Biochemist: The target is an L,D-transpeptidase catalytic domain-containing protein from Bifidobacteriaceae, possibly just one domain of it: MQVNVDLKKQRVYIYANNNLVYTMIVSSGMNNSTPKGDFRIGHRGYHFYNRTEGMGGDYWVGFIGAKYLFHSVPTRANFGDYIVEEAQKLGVPASHGCVRLSVPDANWFYTNIPDGTAVHIE

The binder is a nanobody, numbered sequentially along its chain, and it starts as: EVQLVESGGGLVQAGGSLRLSCAASGFTVSTNDMYWYRQAPGKEREWVAAILRDGRTYYADSVKGRFTISRDNSKNTVYLQMNSLKPEDTAVYYCNVFYRLGRDFFPDYWGQGTQVTVSS

Folding the sequences together gives this model.
Amino acid sequence: MQVNVDLKKQRVYIYANNNLVYTMIVSSGMNNSTPKGDFRIGHRGYHFYNRTEGMGGDYWVGFIGAKYLFHSVPTRANFGDYIVEEAQKLGVPASHGCVRLSVPDANWFYTNIPDGTAVHIE
Amino acid sequence: EVQLVESGGGLVQAGGSLRLSCAASGFTVSTNDMYWYRQAPGKEREWVAAILRDGRTYYADSVKGRFTISRDNSKNTVYLQMNSLKPEDTAVYYCNVFYRLGRDFFPDYWGQGTQVTVSS
């Protein structure tokens, strides 16, 4: 299984056995802040909260440690407490480097993308 | 108190090499993910390389094959070996550490930076 992020198109493409099986609308980092290159999935969790930014995310999956993540549209402090204004930005760059997904897509990604999966970001 | 101090920057001809050092205090390098960033004049700060606590390394496409991140846990220091330098590598280089405790993500810490200038 392979994950390709296209920053220009704001899309994630998921491949299984070299076949495209899923396309997701995303929001990546503003000002080219999402790292480009080749990475591997290594960490995940149900929820995180960043006290400095006042925002969190659900269904997070790290592609560089626990710093750069795929995750749901932003939450407030608690799981499931989504910020509507931030969710409405999906499809254009809006984060500080992480890759935001719709809630259903974040859940699917968390559930189905194994640790060690190759990630390419261009 | 967490401190990161970069050194090893300087002026070098294109094609040359430099090794940057990041001396850390107030935390243990071997148990944390460590990062190098750079910021060229008039540009946004960009990620360059990472070494994770488990020893895995990652590189930005623009530096892959030319730069190597490493660490010496006995000296609590992270290095960036920079080979085949190009004028577009000219930037202030910053060392960074990112903390996570439980579900909470804390602010990261930055060094003061070290200037690297690559002349043609």

Where does it sit?

Structural biologist: On target strands that include F39, H47 to N50, I64, K67 and Y68, and on neighbouring loops carrying R51 to E53, G65 and A66. The nanobody meets them with all three CDRs and with framework residues such as Y37 and W47. Every structure and binding effect we discuss is a computed prediction, not a measurement.

Biochemist: With the starting design as the baseline, what does R56S/D104G/F105E do?

Structural biologist: It ranks about the same, so the baseline stays. In CDR3, position 104 gives up a salt bridge to target R51, while 105 loses its packing against target F48, W60 and L69 and its backbone hydrogen bond to Y49. In CDR2, position 56 hardly engages either way. Small gains, such as binder W47 against target Y68, may compensate.

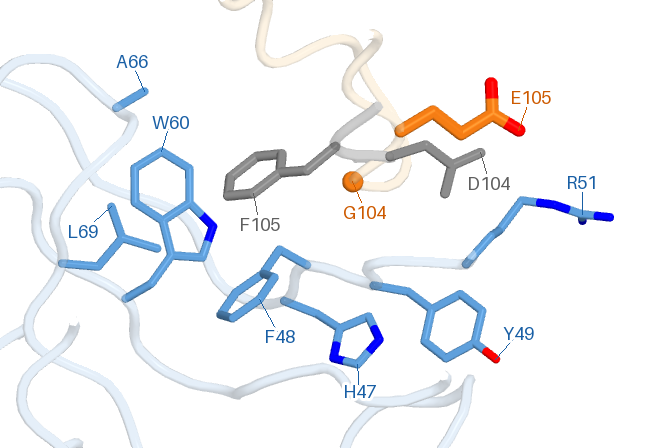
F105E and D104G near target F48, Y49 and R51, with old side chains gray, new ones orange and target residues blue. In every panel, a dashed line is a polar contact in that particular model; the description keeps to bonds found in a majority of the models.

Biochemist: And F98L/R100L/D104E, all in CDR3?

Structural biologist: That mutant ranks worse. L98 still rests against target A66 and K67, and 100 stays peripheral, but E104 misses the R51 salt bridge despite keeping the charge. Binder Y37 also loses its hydrogen bond to target K67, and binder F105 its backbone bond to Y49. No single substitution can be blamed.

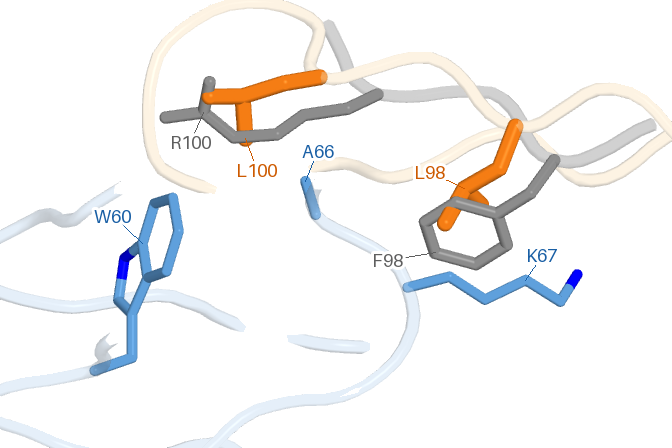
F98L and R100L with target W60, A66 and K67.

Biochemist: What about N96T alone?

Structural biologist: It ranks far lower. Binder N96, at the base of CDR3, hydrogen-bonds to target K67, whereas threonine makes no lasting contact. Its shorter, branched side chain probably cannot place an oxygen where the lysine needs one.

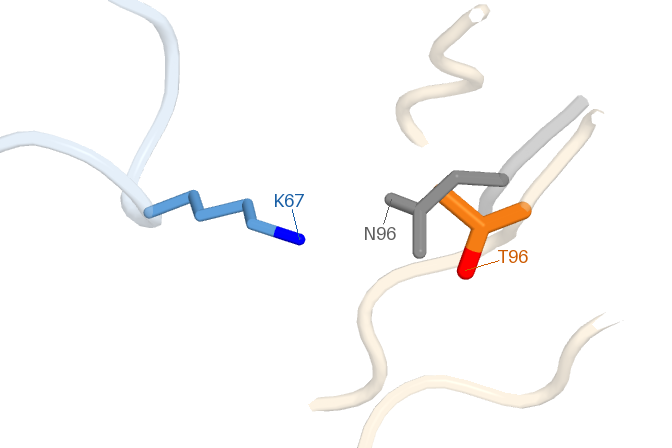
N96T beside target K67.

Biochemist: How does D108L fare?

Structural biologist: It comes out far behind in the prediction. The CDR3 aspartate forms a salt bridge with target K67, and with leucine the nanobody has no reliable placement. A hydrocarbon side chain offers a charged amine nothing, which may explain it.

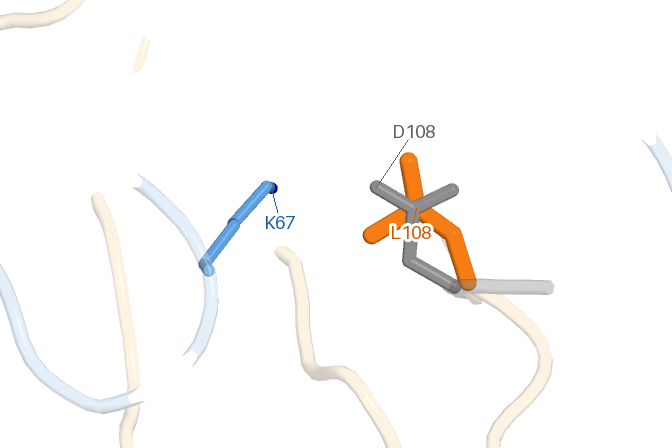
D108L by target K67, with the mutant laid onto the baseline's pose.

Biochemist: And Y58D, in CDR2?

Structural biologist: Far worse than the baseline. The tyrosine ring lies against target F39, and with aspartate the complex becomes uncertain. I infer that this aromatic patch is poorly served by a small, charged group.

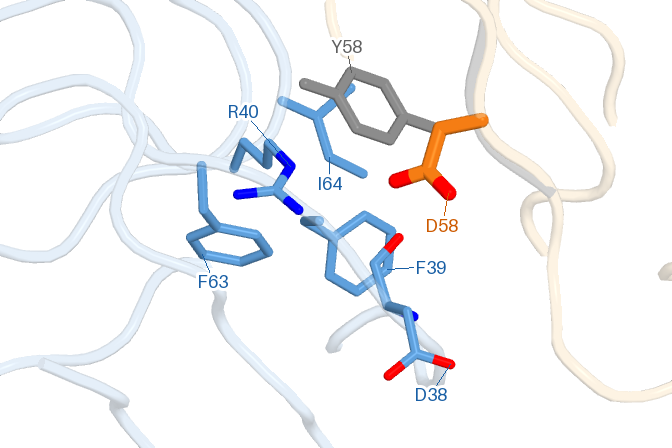
Y58D near target D38, F39 and I64, overlaid on the baseline's pose.

Biochemist: What happens with D33L/Y59L/D108E?

Structural biologist: It ranks far lower, with no dependable binding mode. In the baseline, CDR1's D33 only grazes target G65 and A66, CDR2's Y59 has no regular contact, and D108 pairs with target K67. Glutamate may be too long for that pairing, but either leucine could be responsible instead.

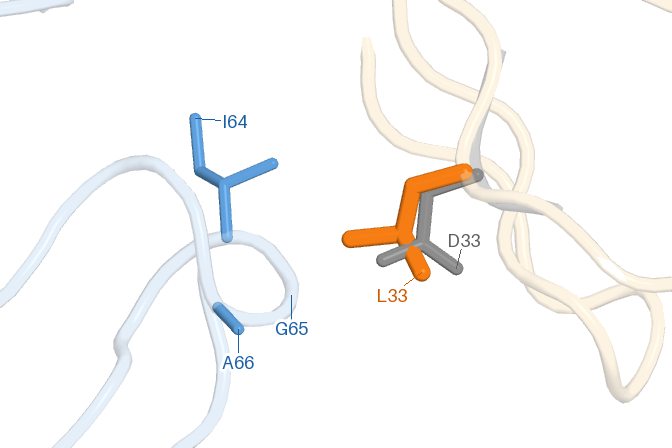
D33L by target I64, G65 and A66, superposed on the baseline's pose.

Biochemist: What does A50R do in CDR2?

Structural biologist: It falls far behind in the prediction. The alanine just brushes target I64, and the arginine mutant finds no convincing fit. There is probably little room for a long, charged side chain beside that hydrophobic residue.

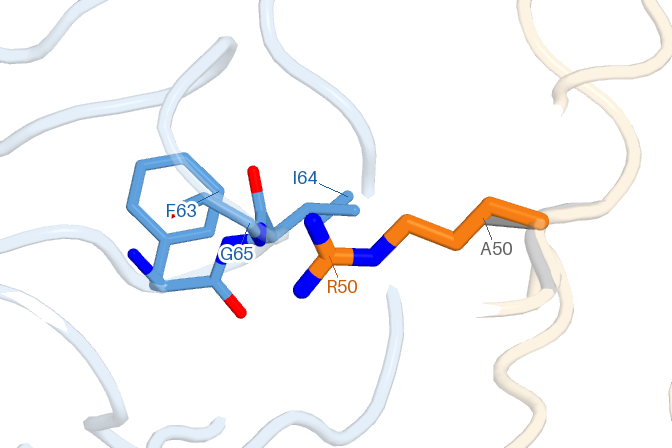
A50R near target F63, I64 and G65, placed on the baseline's pose.

Biochemist: How about D33E/R53S/D104G?

Structural biologist: This ranks better and becomes the baseline. One methylene longer than aspartate, E33 lies against target G65 and hydrogen-bonds to the backbone of A66 and K67. G104 trades the salt bridge with target R51 for a backbone-to-backbone bond to the same residue, and binder Y35 gains contact with target Y68. Position 53, in CDR2, stays clear of the interface. The reach of E33 is a plausible cause, though the three substitutions arrive together.

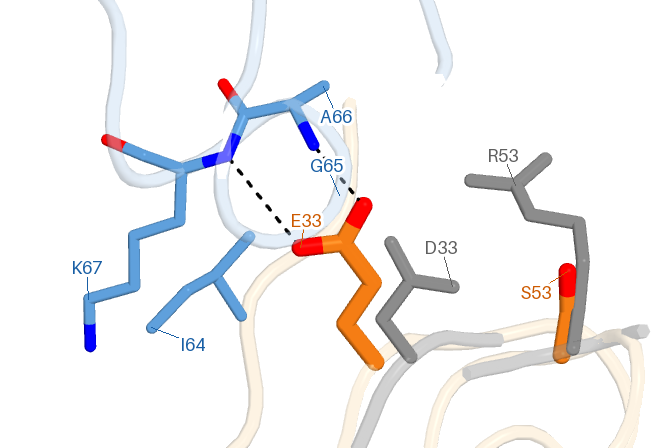
D33E and R53S with target G65, A66 and K67.

Biochemist: On that background, what does P107A do?

Structural biologist: It ranks higher and is carried into the baseline. By now the CDR3 proline has no persistent contact, and alanine only skims target N50 and T52. The gains lie nearby: binder G104 and F106 form backbone bonds with target Y49, and binder L101 meets target R51. Removing the proline ring may let the loop settle along the strand. Binder K64 loses its salt bridge to target D38 and binder Y58 its bond to the R40 backbone, while binder D61 no longer crowds D38 with a like charge.

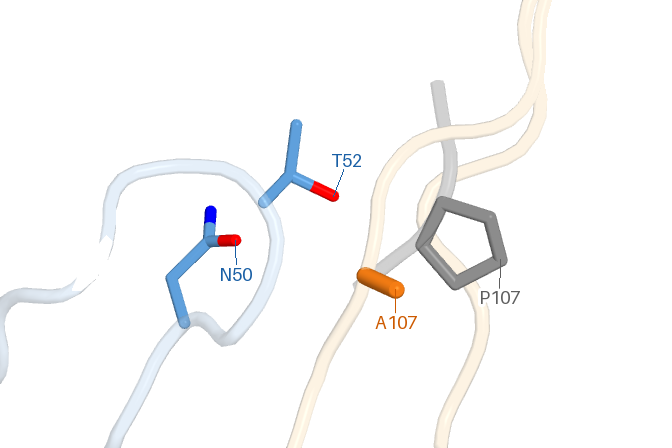
P107A beside target N50 and T52.

Biochemist: And E33N/F98Q/F106Y?

Structural biologist: That ranks far worse, and the nanobody cannot be placed with confidence. In the baseline, all three residues touch target A66: E33 bonds to its backbone, and both phenylalanines lean on it. The mutant disturbs this area from three sides, so I cannot divide the cost.

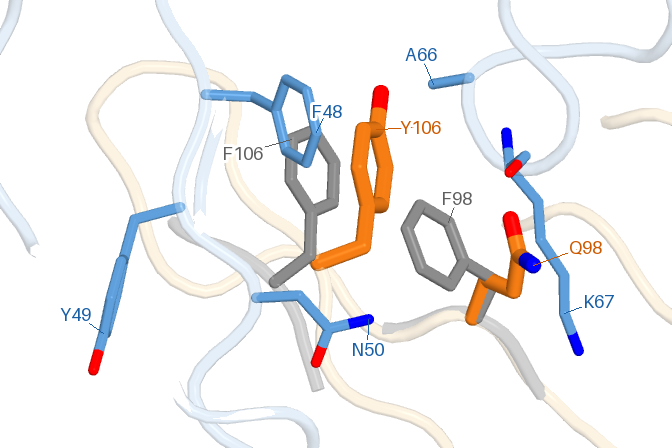
F106Y and F98Q near target Y49, A66 and K67, laid onto the baseline's pose.

Biochemist: What about Y35Q in CDR1?

Structural biologist: It ranks much lower. The tyrosine nestles against target I64, K67 and Y68, whereas glutamine makes only glancing contact with H43 and G65. Binder Y37 and N96 both lose their hydrogen bonds to target K67, suggesting that the ring helps hold the surrounding network in place.

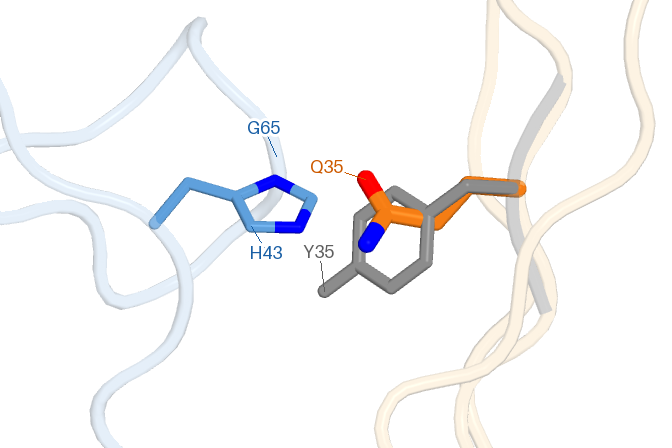
Y35Q with target H43 and G65, the earlier binder laid onto the mutant's pose.

Biochemist: How does D108Y compare?

Structural biologist: It comes out behind in the prediction. In this baseline, D108 bridges to target K67 and hydrogen-bonds to N50, though it sits near the like charge of target E53. Tyrosine keeps a backbone bond to target T52, lies across N50, T52 and E53, and even hydrogen-bonds to E53. Apparently that does not repay the lost bonds to K67 and N50.

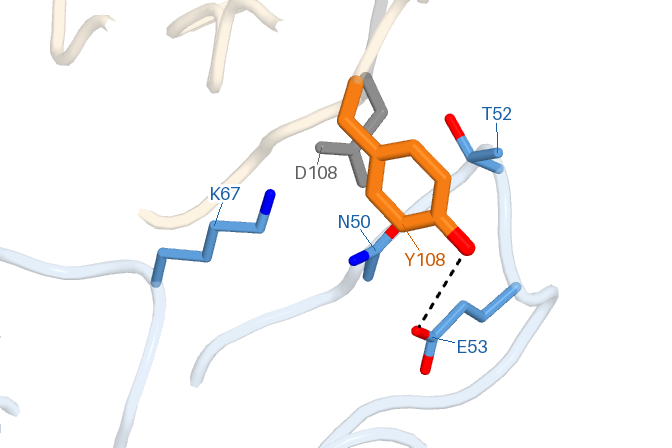
D108Y among target N50, T52, E53 and K67.

Biochemist: And Y35W/F98P/G104N?

Structural biologist: Far worse, with no trustworthy pose. Binder Y35 and F98 both flank target K67 in the baseline, and G104 bonds to the Y49 backbone. Tryptophan might crowd the site and proline might distort CDR3, but neither is tested separately.

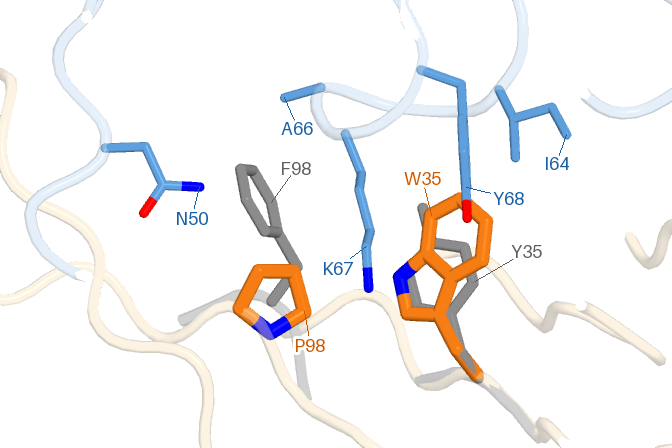
Y35W and F98P near target I64, A66, K67 and Y68, overlaid on the baseline's pose.

Biochemist: What does E33L/R56Q/F98E give?

Structural biologist: A much lower ranking and an unresolved complex. Leucine cannot make E33's side-chain hydrogen bonds to the target backbone, and glutamate puts a charge where F98 covers target A66 and K67. Binder R56 only brushes target R40, so it seems the least likely cause.

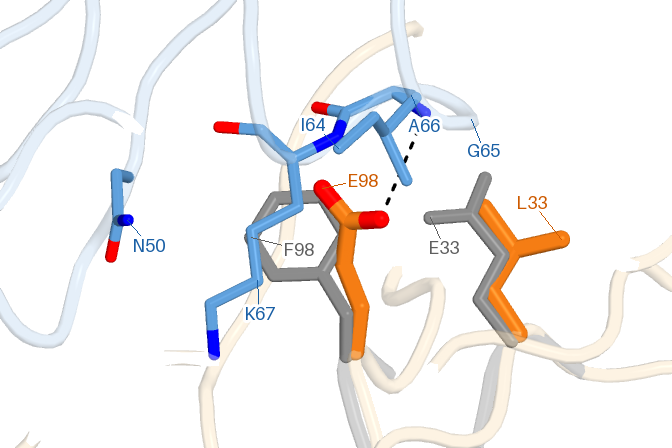
E33L and F98E with target G65, A66 and K67.

Biochemist: How about N96Q/F98I/G104N?

Structural biologist: It ends up far behind in the prediction. Q96 loses the hydrogen bond to target K67, and I98 keeps contact with K67 but not A66. N104 retains the backbone bond to target Y49 and adds contact with H47. Binder Y35 also leaves target I64 and Y68, and binder Y37 loses its bond to K67. Together with N96T, this hints that asparagine's exact geometry matters, though the other substitutions may contribute.

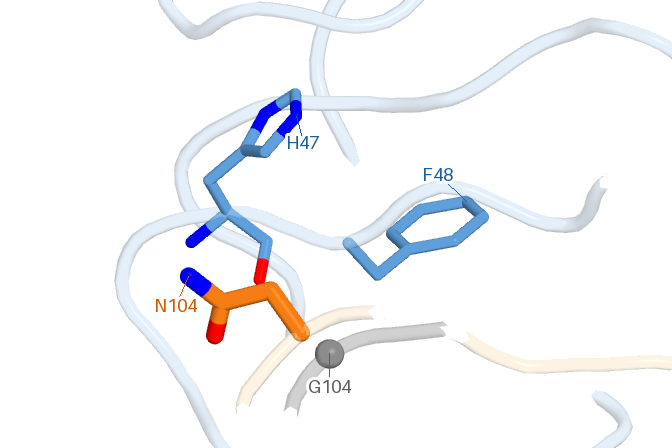
G104N beside target H47 and F48.

Biochemist: And D108T?

Structural biologist: It ranks lower. Threonine keeps the packing and backbone bond with target T52 but loses the K67 salt bridge and the N50 hydrogen bond. As with tyrosine, removing the like charge near target E53 does not seem to compensate.

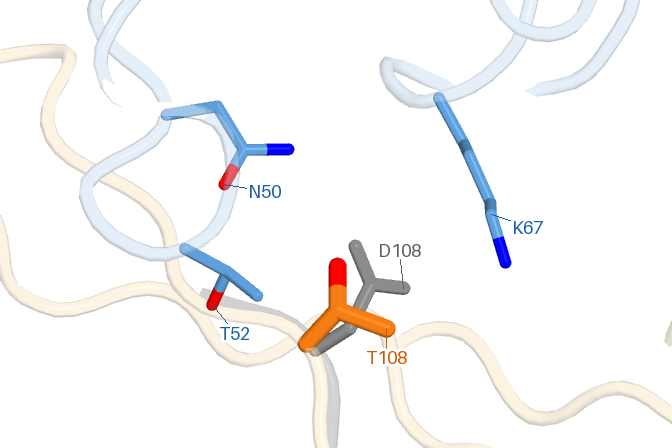
D108T with target N50, T52 and K67.

Biochemist: What does F106N do in CDR3?

Structural biologist: The ranking is essentially unchanged, so the baseline keeps phenylalanine. Asparagine gives up contact with target A66 but preserves the backbone bonds to Y49 and R51, while binder F105 picks up contact with R51. This position seems to work mainly through its main chain.

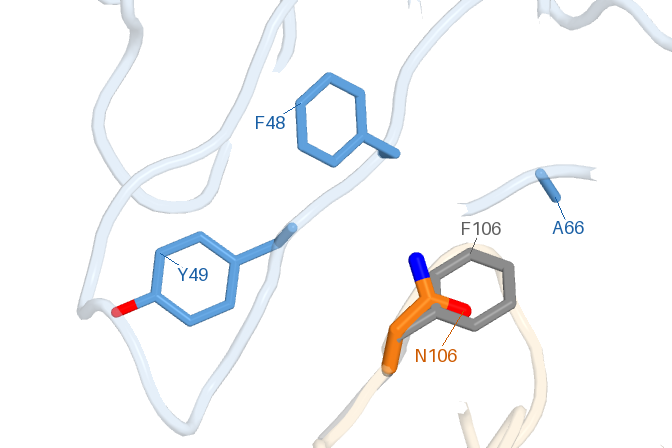
F106N near target F48, Y49 and A66.

Biochemist: And E33N by itself?

Structural biologist: It ranks far worse. Glutamate's bonds to the backbone of target A66 and K67 give way to no credible binding mode, so this substitution is damaging even without F98Q/F106Y. Length alone is an incomplete explanation, because the starting design docks with the equally short aspartate. The negative charge probably matters too.

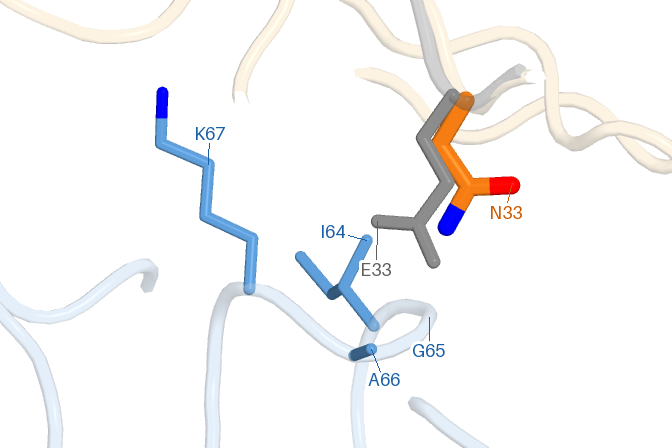
E33N by target G65, A66 and K67, superposed on the baseline's pose.

Biochemist: Which design is best overall?

Structural biologist: The one carrying D33E/R53S/D104G/P107A. It ranks far better than the start, and its interface is predicted with confidence. Its sequence is: EVQLVESGGGLVQAGGSLRLSCAASGFTVSTNEMYWYRQAPGKEREWVAAILSDGRTYYADSVKGRFTISRDNSKNTVYLQMNSLKPEDTAVYYCNVFYRLGRGFFADYWGQGTQVTVSS

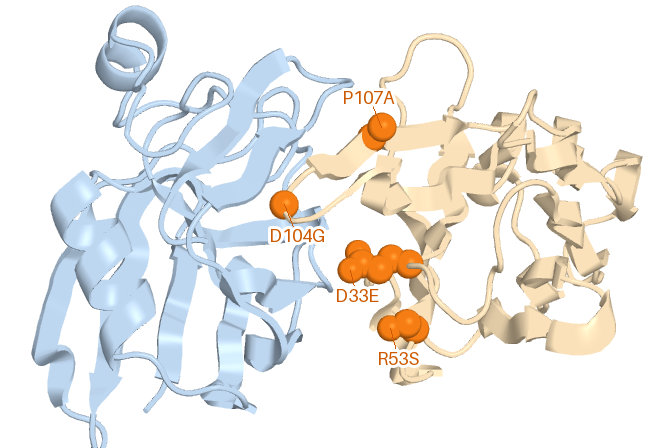
The whole final complex, target pale blue and binder pale orange, with side chains that differ from the start as orange spheres.

Biochemist: So what does this target want from a binder?

Structural biologist: Above all, the predictions favor a close fit around target K67. The binder supplies aspartate at 108 for a salt bridge, asparagine at 96 and tyrosine at 37 for hydrogen bonds, and glutamate at 33 for the backbone of A66 and K67. Binder Y35 and F98 add aromatic cover, although 98 is only ever changed alongside other positions.

They also favor aromatic residues against the hydrophobic patch, with binder Y58 on target F39 and binder W47 on P35, F39 and I64, and a small residue at binder position 50. Along target Y49 and R51, they favor backbone pairing by CDR3, here with glycine at 104 and alanine at 107, while the side chain at 106 appears more forgiving.

The things to avoid are removing the acid at binder 33 or 108, reshaping N96, replacing the rings at 35 or 58 with smaller polar groups, and putting a bulky, charged residue at 50.